The starting design is a 70-residue minibinder that rests two helices and a short strand against its target, a beta-lactamase hydrolase-like protein phosphatase-like domain-containing protein from Roseobacteraceae.

The target sequence, possibly a single domain: MTAQISTDDLPLIHALGFRSVMCNRPDGETQDQQLFAAIAQAADNVEMVSCYLPVPREGPSPETISSFLEALDTLPKPILAYCASGERSKRLFEKAHSEKSDTT

The starting binder: PGPFFEPKEGREYMYNQFLKVAKEYKNDKKFIKRLKNFIELQKKGDGYILPFSLDKETLDELEKEIDEIQ

Co-folded model of the target and the binder:
């Protein structure tokens, strides 16, 4: 599958106006997968914030959902969240939105 | 502080950003190829724009407009 972003996409992502990228795909799922460290370096080169928040195939844990809510609160927006097929990123967002609590 | 964009306003913003970038970089073929690939990834559900994503019909229209710029 060629659906994941690559380091070469970061200048484009920055030009589109994104200020953060969030990687929801655990490193090492496929051998052709770009590692988060490479994405993070490419983001840093264009002055974008990066975040590693891996979601396993069985879905996000409550702790992962809590970390996601904190990231949504603190990361510069708009944020591009990605994984292999987008489904895990979408499920994480939907679960976090339904479990959102008031915080400072 | 930066609140999330309102869903409708955010979608309009992102659509216009895609067009702005396509016009700005129309002579950079590698960049335009990356832009089209990124749009195709969004149509397949890879990558999620927080707080919202563009739907497939909107992304199809966007690609049409980008092709007309070329």
């Amino acid at each position: 599958m060629t659906a994941q972003i690559s380091t070469d996409d970061l200048p484009l992502i920055h030009a589109l106006g994104f200020r953060s990228v969030m990687c929801n795909r655990p490193d090492g799922e496929t051998q052709d997968q770009q590692l988060f460290a490479a994405i993070a370096q490419a983001a840093d080169n264009v002055e974008m914030v990066s975040c590693y928040l891996p979601v396993p195939r069985e879905g996000p844990s409550p702790e992962t959902i809590s970390s996601f809510l904190e990231a949504l609160d603190t990361l510069p927006k708009p944020i591009l969240a990605y994984c292999a097929s987008g489904e895990r990123s979408k499920r994480l967002f939907e679960k976090a939105h339904s479990e959102k609590s008031d915080t400072t | 502080p930066g609140p999330f964009f309102e869903p409708k306003e955010g979608r309009e913003y992102m659509y216009n950003q895609f067009l702005k970038v396509a016009k700005e970089y129309k002579n950079d073929k590698k960049f335009i190829k990356r832009l089209k690939n990124f749009i195709e990834l969004q149509k397949k559900g890879d990558g999620y724009i927080l707080p919202f994503s563009l739907d497939k019909e909107t992304l199809d229209e966007l690609e049409k407009e980008i092709d007309e710029i070329q």

All structures and effects described here are computed predictions, and real binding may differ.

The binder's helices cover a hydrophobic patch formed by target Leu12, Ala15, Leu16, Phe18 and Leu80, using binder Met14, Phe18, Val21, Phe31, Leu35 and Phe38. Both chains have a Phe18, so watch which is meant. Nearby, binder Arg34 forms salt bridges with target Asp8 and Asp9. The binder's strand pairs with a target strand through backbone hydrogen bonds, from Tyr48 to target Ala81 and from Leu50 to target Ile79.

Every mutation is in the binder. Each variant is built on and compared with the current lead, the best design so far, which is initially the starting design.

Q: What does p.Leu50Tyr do in the binder's strand?

A: It is predicted to be neutral, so the starting design stays. Leucine nestles among target Phe68, Leu72, Ile79, Ala81 and Phe93, whereas tyrosine keeps only Phe93 and loses the backbone bond to Ile79. The contacts do not explain why this is tolerated.

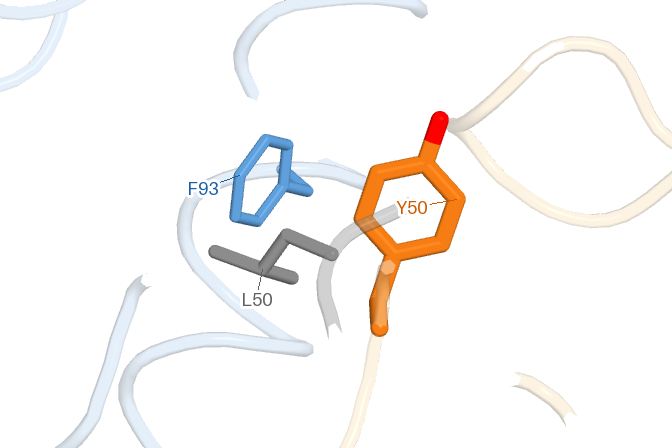
The p.Leu50Tyr site beside target Phe93, with the old side chain in gray, the new one in orange and the target in blue. Each close-up shows one of several predicted models, with close polar atoms joined by dashes; the text follows the consensus of the predictions, so the two can differ.

Q: How about p.Phe4Leu/p.Leu41His, in the opening loop and second helix?

A: The prediction is neutral, and neither mutation is kept. Binder Phe4 leans on target Lys77, a contact the leucine drops. Position 41 only grazes the start of the target chain with either side chain, suggesting that neither site contributes much at this stage.

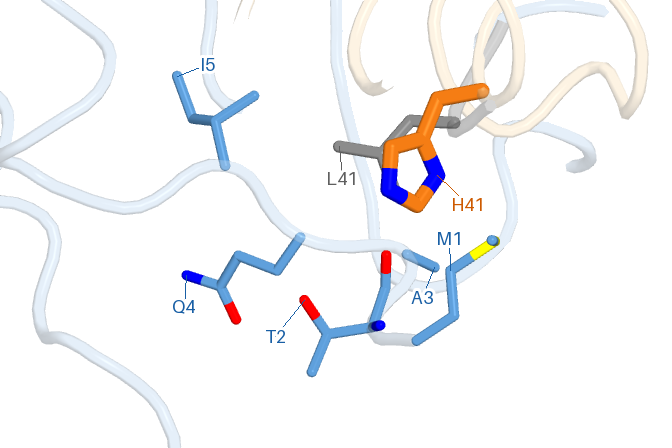
A view of p.Leu41His with target Met1 through Ile5.

Q: What happens with p.Phe38Leu, in the second helix?

A: This variant is predicted to be strongly beneficial and becomes the current lead. Phenylalanine touches target Leu12, Leu16, Phe18 and Leu80, while leucine touches only Leu12. Elsewhere, however, binder Asp46 gains hydrogen bonds to the backbone of target Cys83 and Gly86, and binder Pro51 meets target Lys77. The smaller side chain may let the loops flanking the strand settle closer.

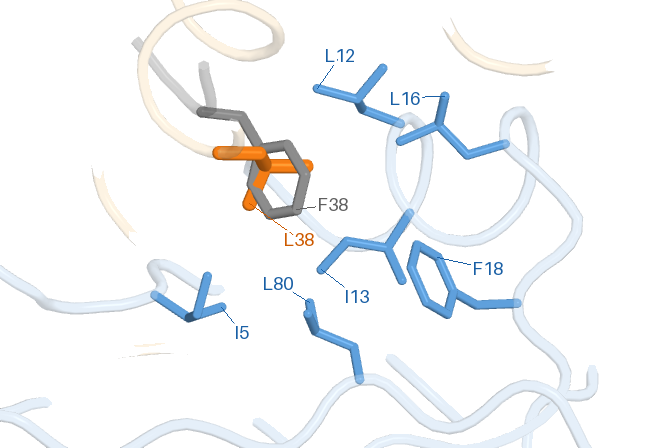
The p.Phe38Leu site among target Leu12, Leu16, Phe18 and Leu80.

Q: How does p.Phe18Thr fare in the first helix?

A: It is predicted to be strongly deleterious and is set aside. Threonine still contacts target Leu16, but binder Met14 loses target Pro78, and binder Gln17 loses its hydrogen bond to the Leu16 backbone. A small, beta-branched residue may support this helix less well than the ring does.

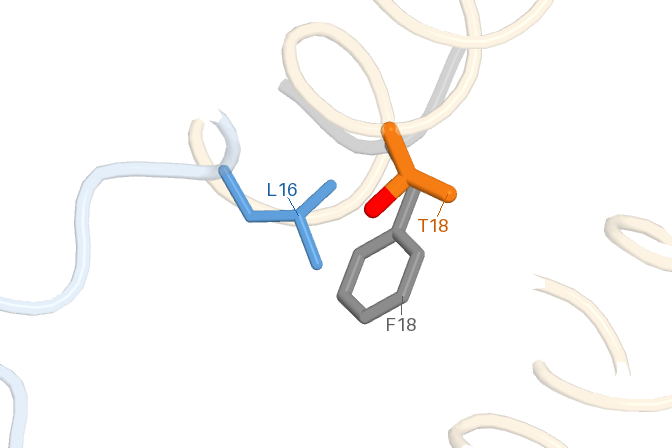
The p.Phe18Thr site next to target Leu16.

Q: What follows from p.Asp46Tyr, in the loop before the strand?

A: A neutral result is predicted, so Asp46 stays. The backbone bond to target Cys83 survives. Tyrosine gives up target Ala3 and the hydrogen bond to Gly86 but lies against target Met1, Ala84 and Ser85, apparently an even trade.

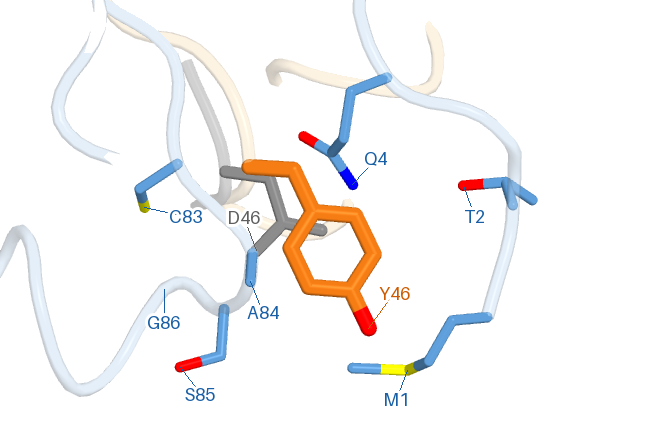
A view of p.Asp46Tyr with target Met1 and Cys83 through Gly86.

Q: What does the strand make of p.Gly47Ala/p.Ile49Arg?

A: The pair is predicted to be strongly deleterious and is dropped. Isoleucine rests against target Phe18, whereas arginine meets target Lys90 in a shifted pose. Binder Phe5 picks up target Lys77, but contacts with target Pro78 and Ala3 vanish, as does the Cys83 backbone bond. A charge at a hydrophobic site is a plausible cause, though this variant cannot separate the mutations.

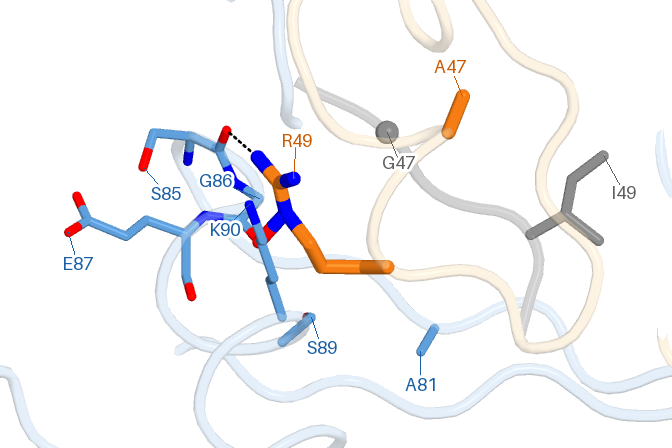
The p.Gly47Ala/p.Ile49Arg sites with target Ala81, Ser85, Gly86 and Lys90.

Q: And p.Ile49Lys on its own?

A: The prediction is strongly deleterious, and Ile49 stays. Lysine loses target Phe18 and finds no lasting partner. The binder shifts, bringing its Pro51 to target Phe93 while breaking the bonds from its Asp46 to target Cys83 and Gly86. Replacing isoleucine with a charged residue thus seems enough to unseat the strand.

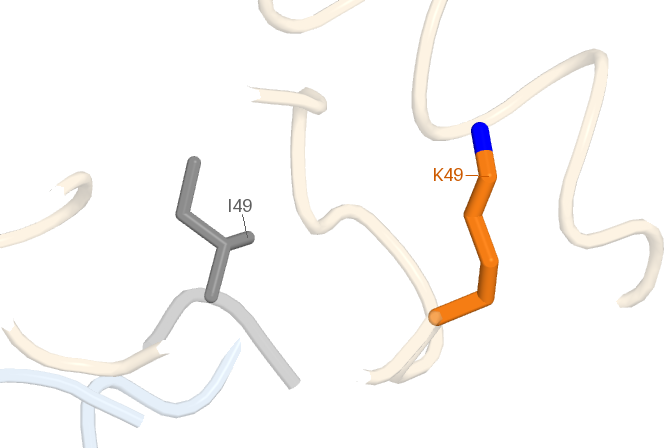
The p.Ile49Lys site, with no target residue near enough to draw.

Q: What is the effect of p.Met14Ala/p.Leu41Val, one in each interface helix?

A: Together they are predicted to be strongly deleterious and are not kept. Alanine cannot reach target Phe18 and Pro78 as methionine does. Valine adds target Gln4 and Ile5, and new hydrogen bonds form nearby, but binder Arg34 loses its salt bridge to target Asp8. Uncovering the hydrophobic patch may outweigh the gains, although either mutation could contribute.

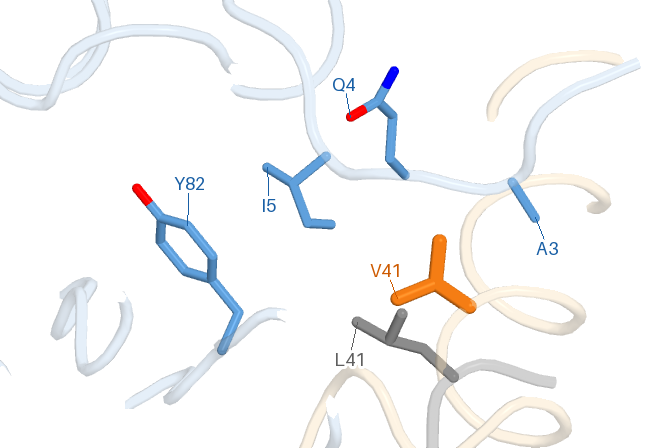
A view of p.Leu41Val with target Ala3, Gln4, Ile5 and Tyr82.

Q: How does the second helix take p.Phe31Tyr?

A: This one is predicted to be neutral, leaving the current lead in place. Either ring sits against target Leu12, and the added hydroxyl appears neither to find a partner nor to get in the way.

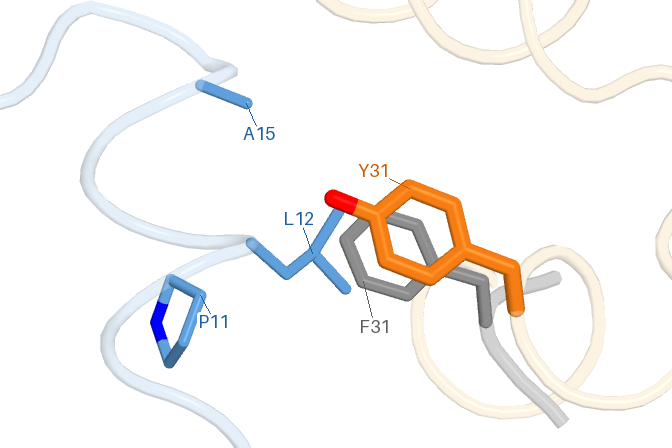
The p.Phe31Tyr site beside target Pro11, Leu12 and Ala15.

Q: What comes of p.Leu41Ile/p.Leu50Met, in the second helix and strand?

A: A deleterious effect is predicted, so both leucines stay. Isoleucine trades target Ala3 for Gln4 and Ile5. Methionine preserves the strand pairing and trades target Phe93 for Met22. Binder Asp46 also loses its bond to target Gly86, which may matter more than these exchanges but cannot be assigned to either mutation.

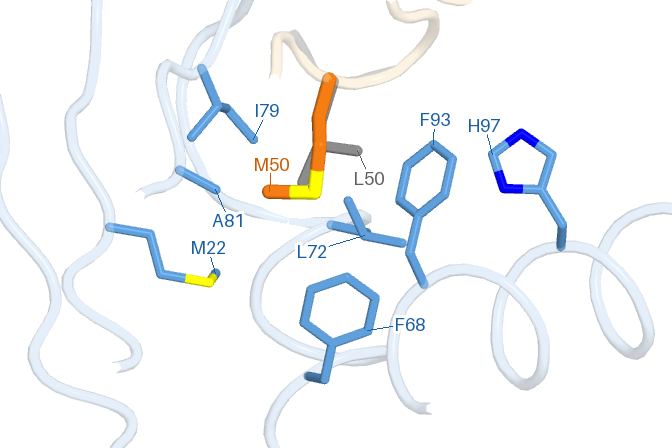
The p.Leu50Met site among target Met22, Phe68, Leu72, Ile79 and Phe93.

Q: What about p.Leu38Met, facing the hydrophobic patch?

A: It is predicted to be deleterious, and Leu38 remains. Methionine keeps target Leu12 and reaches Ile13, while binder Phe31 gains target Pro11. Binder Pro51, though, leaves target Lys77. The longer side chain may disturb the fit that leucine allows.

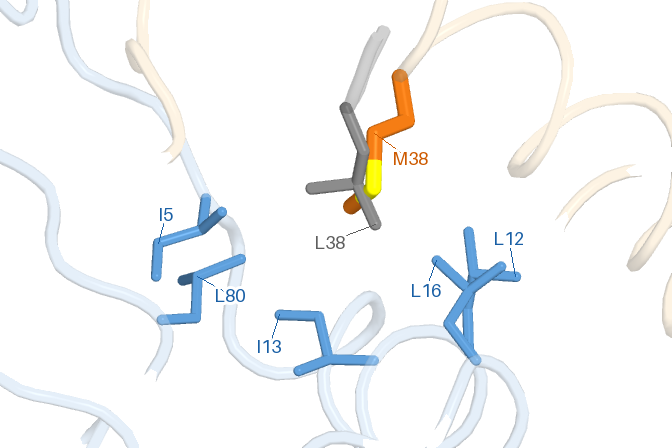
A view of p.Leu38Met with target Ile5, Leu12, Ile13, Leu16 and Leu80.

Q: How does p.Phe18Glu play out in the first helix?

A: The mutation is predicted to be deleterious and is discarded. Glutamate touches target Leu16 just as phenylalanine does, so the contacts alone give no explanation. A carboxylate is probably a poorer neighbor for leucine, and both polar replacements point toward a need for hydrophobic bulk.

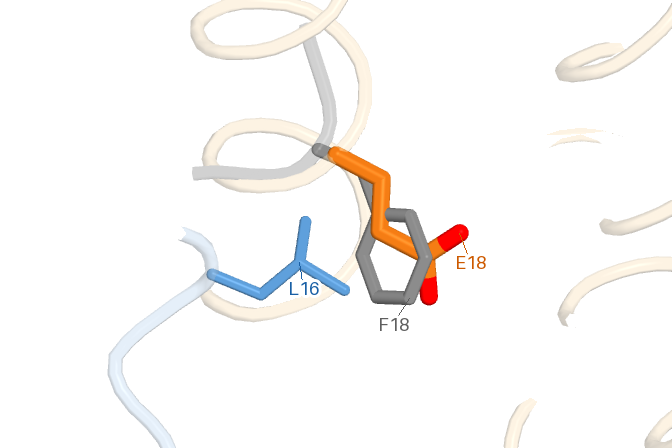
The p.Phe18Glu site next to target Leu16.

Q: What does p.Lys44Pro do at the end of the second helix?

A: Its predicted effect is strongly deleterious, so Lys44 stays. Lysine only brushes target Thr2 and Ala3, and proline makes no lasting contact. Proline lacks an amide hydrogen and restricts the backbone, so it may distort the helix end and the following loop, where binder Asp46 loses its bond to target Gly86.

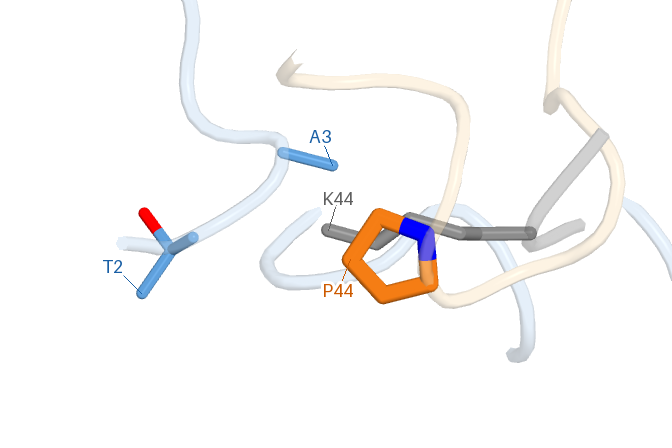
The p.Lys44Pro site with target Thr2 and Ala3.

Q: Back in the strand, how does p.Leu50Phe fare?

A: It is predicted to be deleterious and is not adopted. Of leucine's pocket, only target Phe93 remains in contact. The backbone bond to target Ile79 goes, and binder Leu41 leaves target Ala3. A ring seems to fit the pocket poorly, yet tyrosine loses the same pocket contacts with a neutral result, so that cannot be the whole explanation.

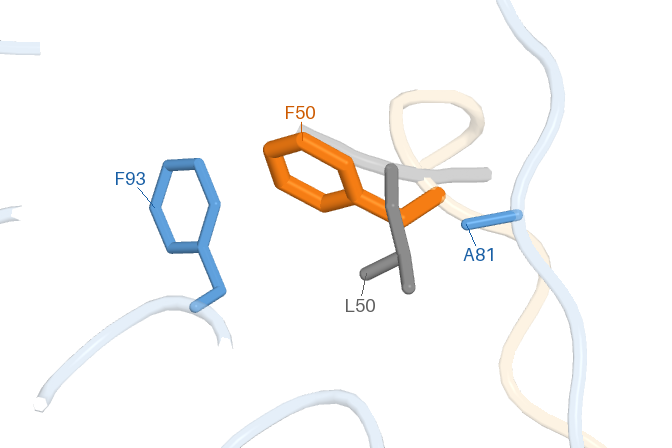
A view of p.Leu50Phe with target Ala81 and Phe93.

Q: What happens with p.Leu38Phe/p.Gly45Asn, in the second helix and the loop after it?

A: This combination is predicted to be strongly deleterious and is dropped. Phenylalanine regains target Leu16, Phe18 and Leu80, and asparagine makes a backbone bond with target Gly86. But the binder's Asp46 hydrogen bonds and Pro51 contact, which arrive with Leu38, disappear. Undoing that earlier gain probably explains much of the loss, leaving asparagine's role uncertain.

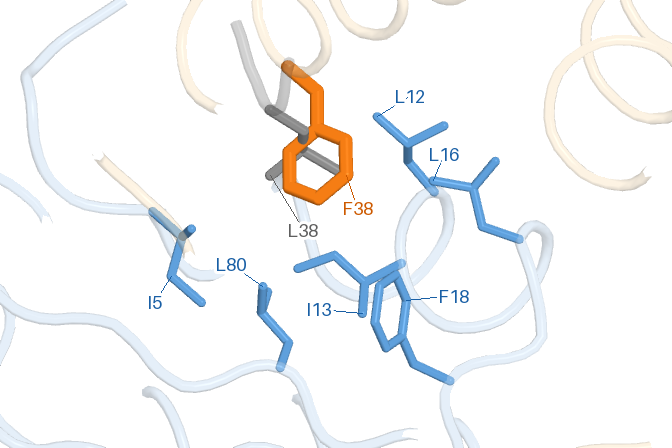
The p.Leu38Phe site among target Leu12, Leu16, Phe18 and Leu80.

Q: How does the first helix respond to p.Met14Phe/p.Gln17Met?

A: The outcome is predicted to be strongly deleterious, and the current lead stands. Phenylalanine keeps target Phe18 and Pro78. Methionine at 17 still touches target Leu16 but cannot replace glutamine's hydrogen bond to its backbone, and binder Pro51 leaves target Lys77. The missing bond is a likely factor, though the rigid ring may also matter.

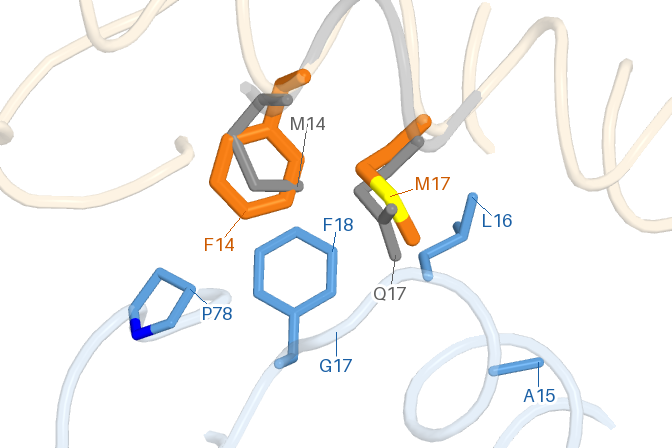
The p.Met14Phe/p.Gln17Met sites with target Leu16, Phe18 and Pro78.

Q: What about p.Gly47Ala/p.Asp67Glu, in the strand and third helix?

A: The pair is predicted to be beneficial, and both mutations join the current lead. Alanine lightly brushes target Leu80 as well as Ala81 and Tyr82, while position 67 stays off the interface. Binder Phe31 gains target Pro11 and Ala15, and binder Asn37 gains target Thr2. Binder Leu38 moves from target Leu12 to Leu80, and binder Leu41 from target Ala3 to Ile5. Alanine may stiffen the strand and glutamate may favor the helix, but neither is tested alone.

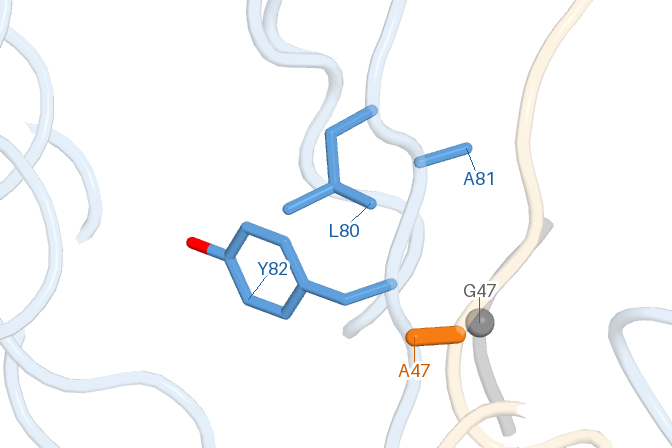
A view of p.Gly47Ala with target Leu80, Ala81 and Tyr82.

Q: On this background, what does p.Leu38Phe/p.Leu41Phe do in the second helix?

A: It is predicted to be deleterious, so the leucines remain. Phe38 adds target Ile5, Leu16 and Phe18, and Phe41 adds target Ala3 and Gln4. Meanwhile, binder Phe31 and Asn37 lose their newly gained contacts, suggesting that extra bulk props the rest of the helix away.

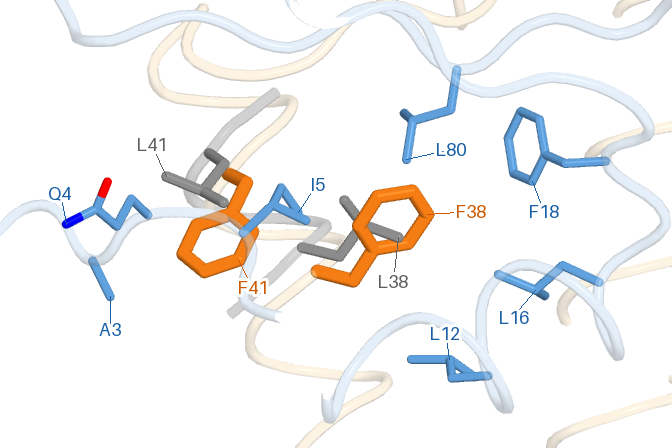
The p.Leu38Phe/p.Leu41Phe sites with target Ala3, Gln4, Ile5, Leu16, Phe18 and Leu80.

Q: What is the effect of p.Tyr48Phe in the strand?

A: It is predicted to be neutral, and Tyr48 is retained. Removing the hydroxyl costs a hydrogen bond to target Asn24, and the ring moves from target Ala81 and Ser89 to Lys90 and Phe93. The backbone bond to Ala81 persists and may be what matters more.

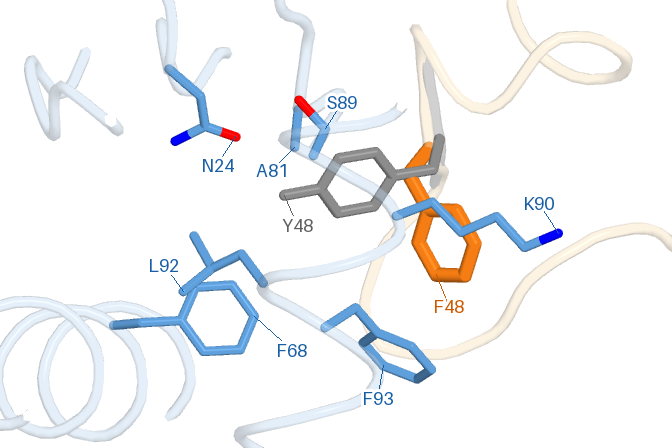
The p.Tyr48Phe site with target Asn24, Ala81, Ser89, Lys90 and Phe93.

The best design overall carries p.Phe38Leu/p.Gly47Ala/p.Asp67Glu. Together these are predicted to be strongly beneficial relative to the start, and the interface is modelled with confidence.

Its sequence: PGPFFEPKEGREYMYNQFLKVAKEYKNDKKFIKRLKNLIELQKKGDAYILPFSLDKETLDELEKEIEEIQ

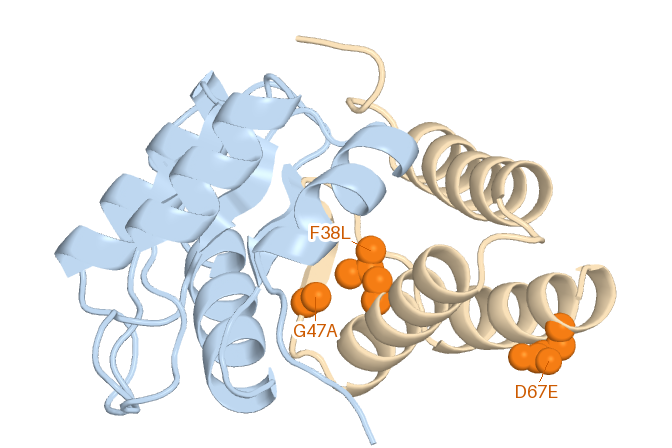
The final complex, with the target in pale blue, the binder in pale orange and the mutated side chains as orange spheres.

For this target, the predictions favor a paired strand beside closely fitting hydrophobic helices. Binder Asp46, Tyr48 and Leu50 make backbone bonds to target Cys83, Ala81 and Ile79. Positions 46 and 48 allow some side-chain variation, while 49 favors hydrophobic isoleucine against target Phe18, and nothing tried improves on leucine at 50. Alanine at 47 is favored together with glutamate at 67.

On the binder's helices, the favored arrangement is leucine at 38, phenylalanine at 18 and either phenylalanine or tyrosine at 31, probably with a long nonpolar residue at 14 and a hydrogen bond donor at 17. Binder Val21, Leu35 and the salt-bridging Arg34 also carry the interface, though they go untested. The predictions argue against positive charge at 49, polar residues at 18, proline at 44 and larger side chains at 38, where touching more of the target locally comes with lost contacts elsewhere.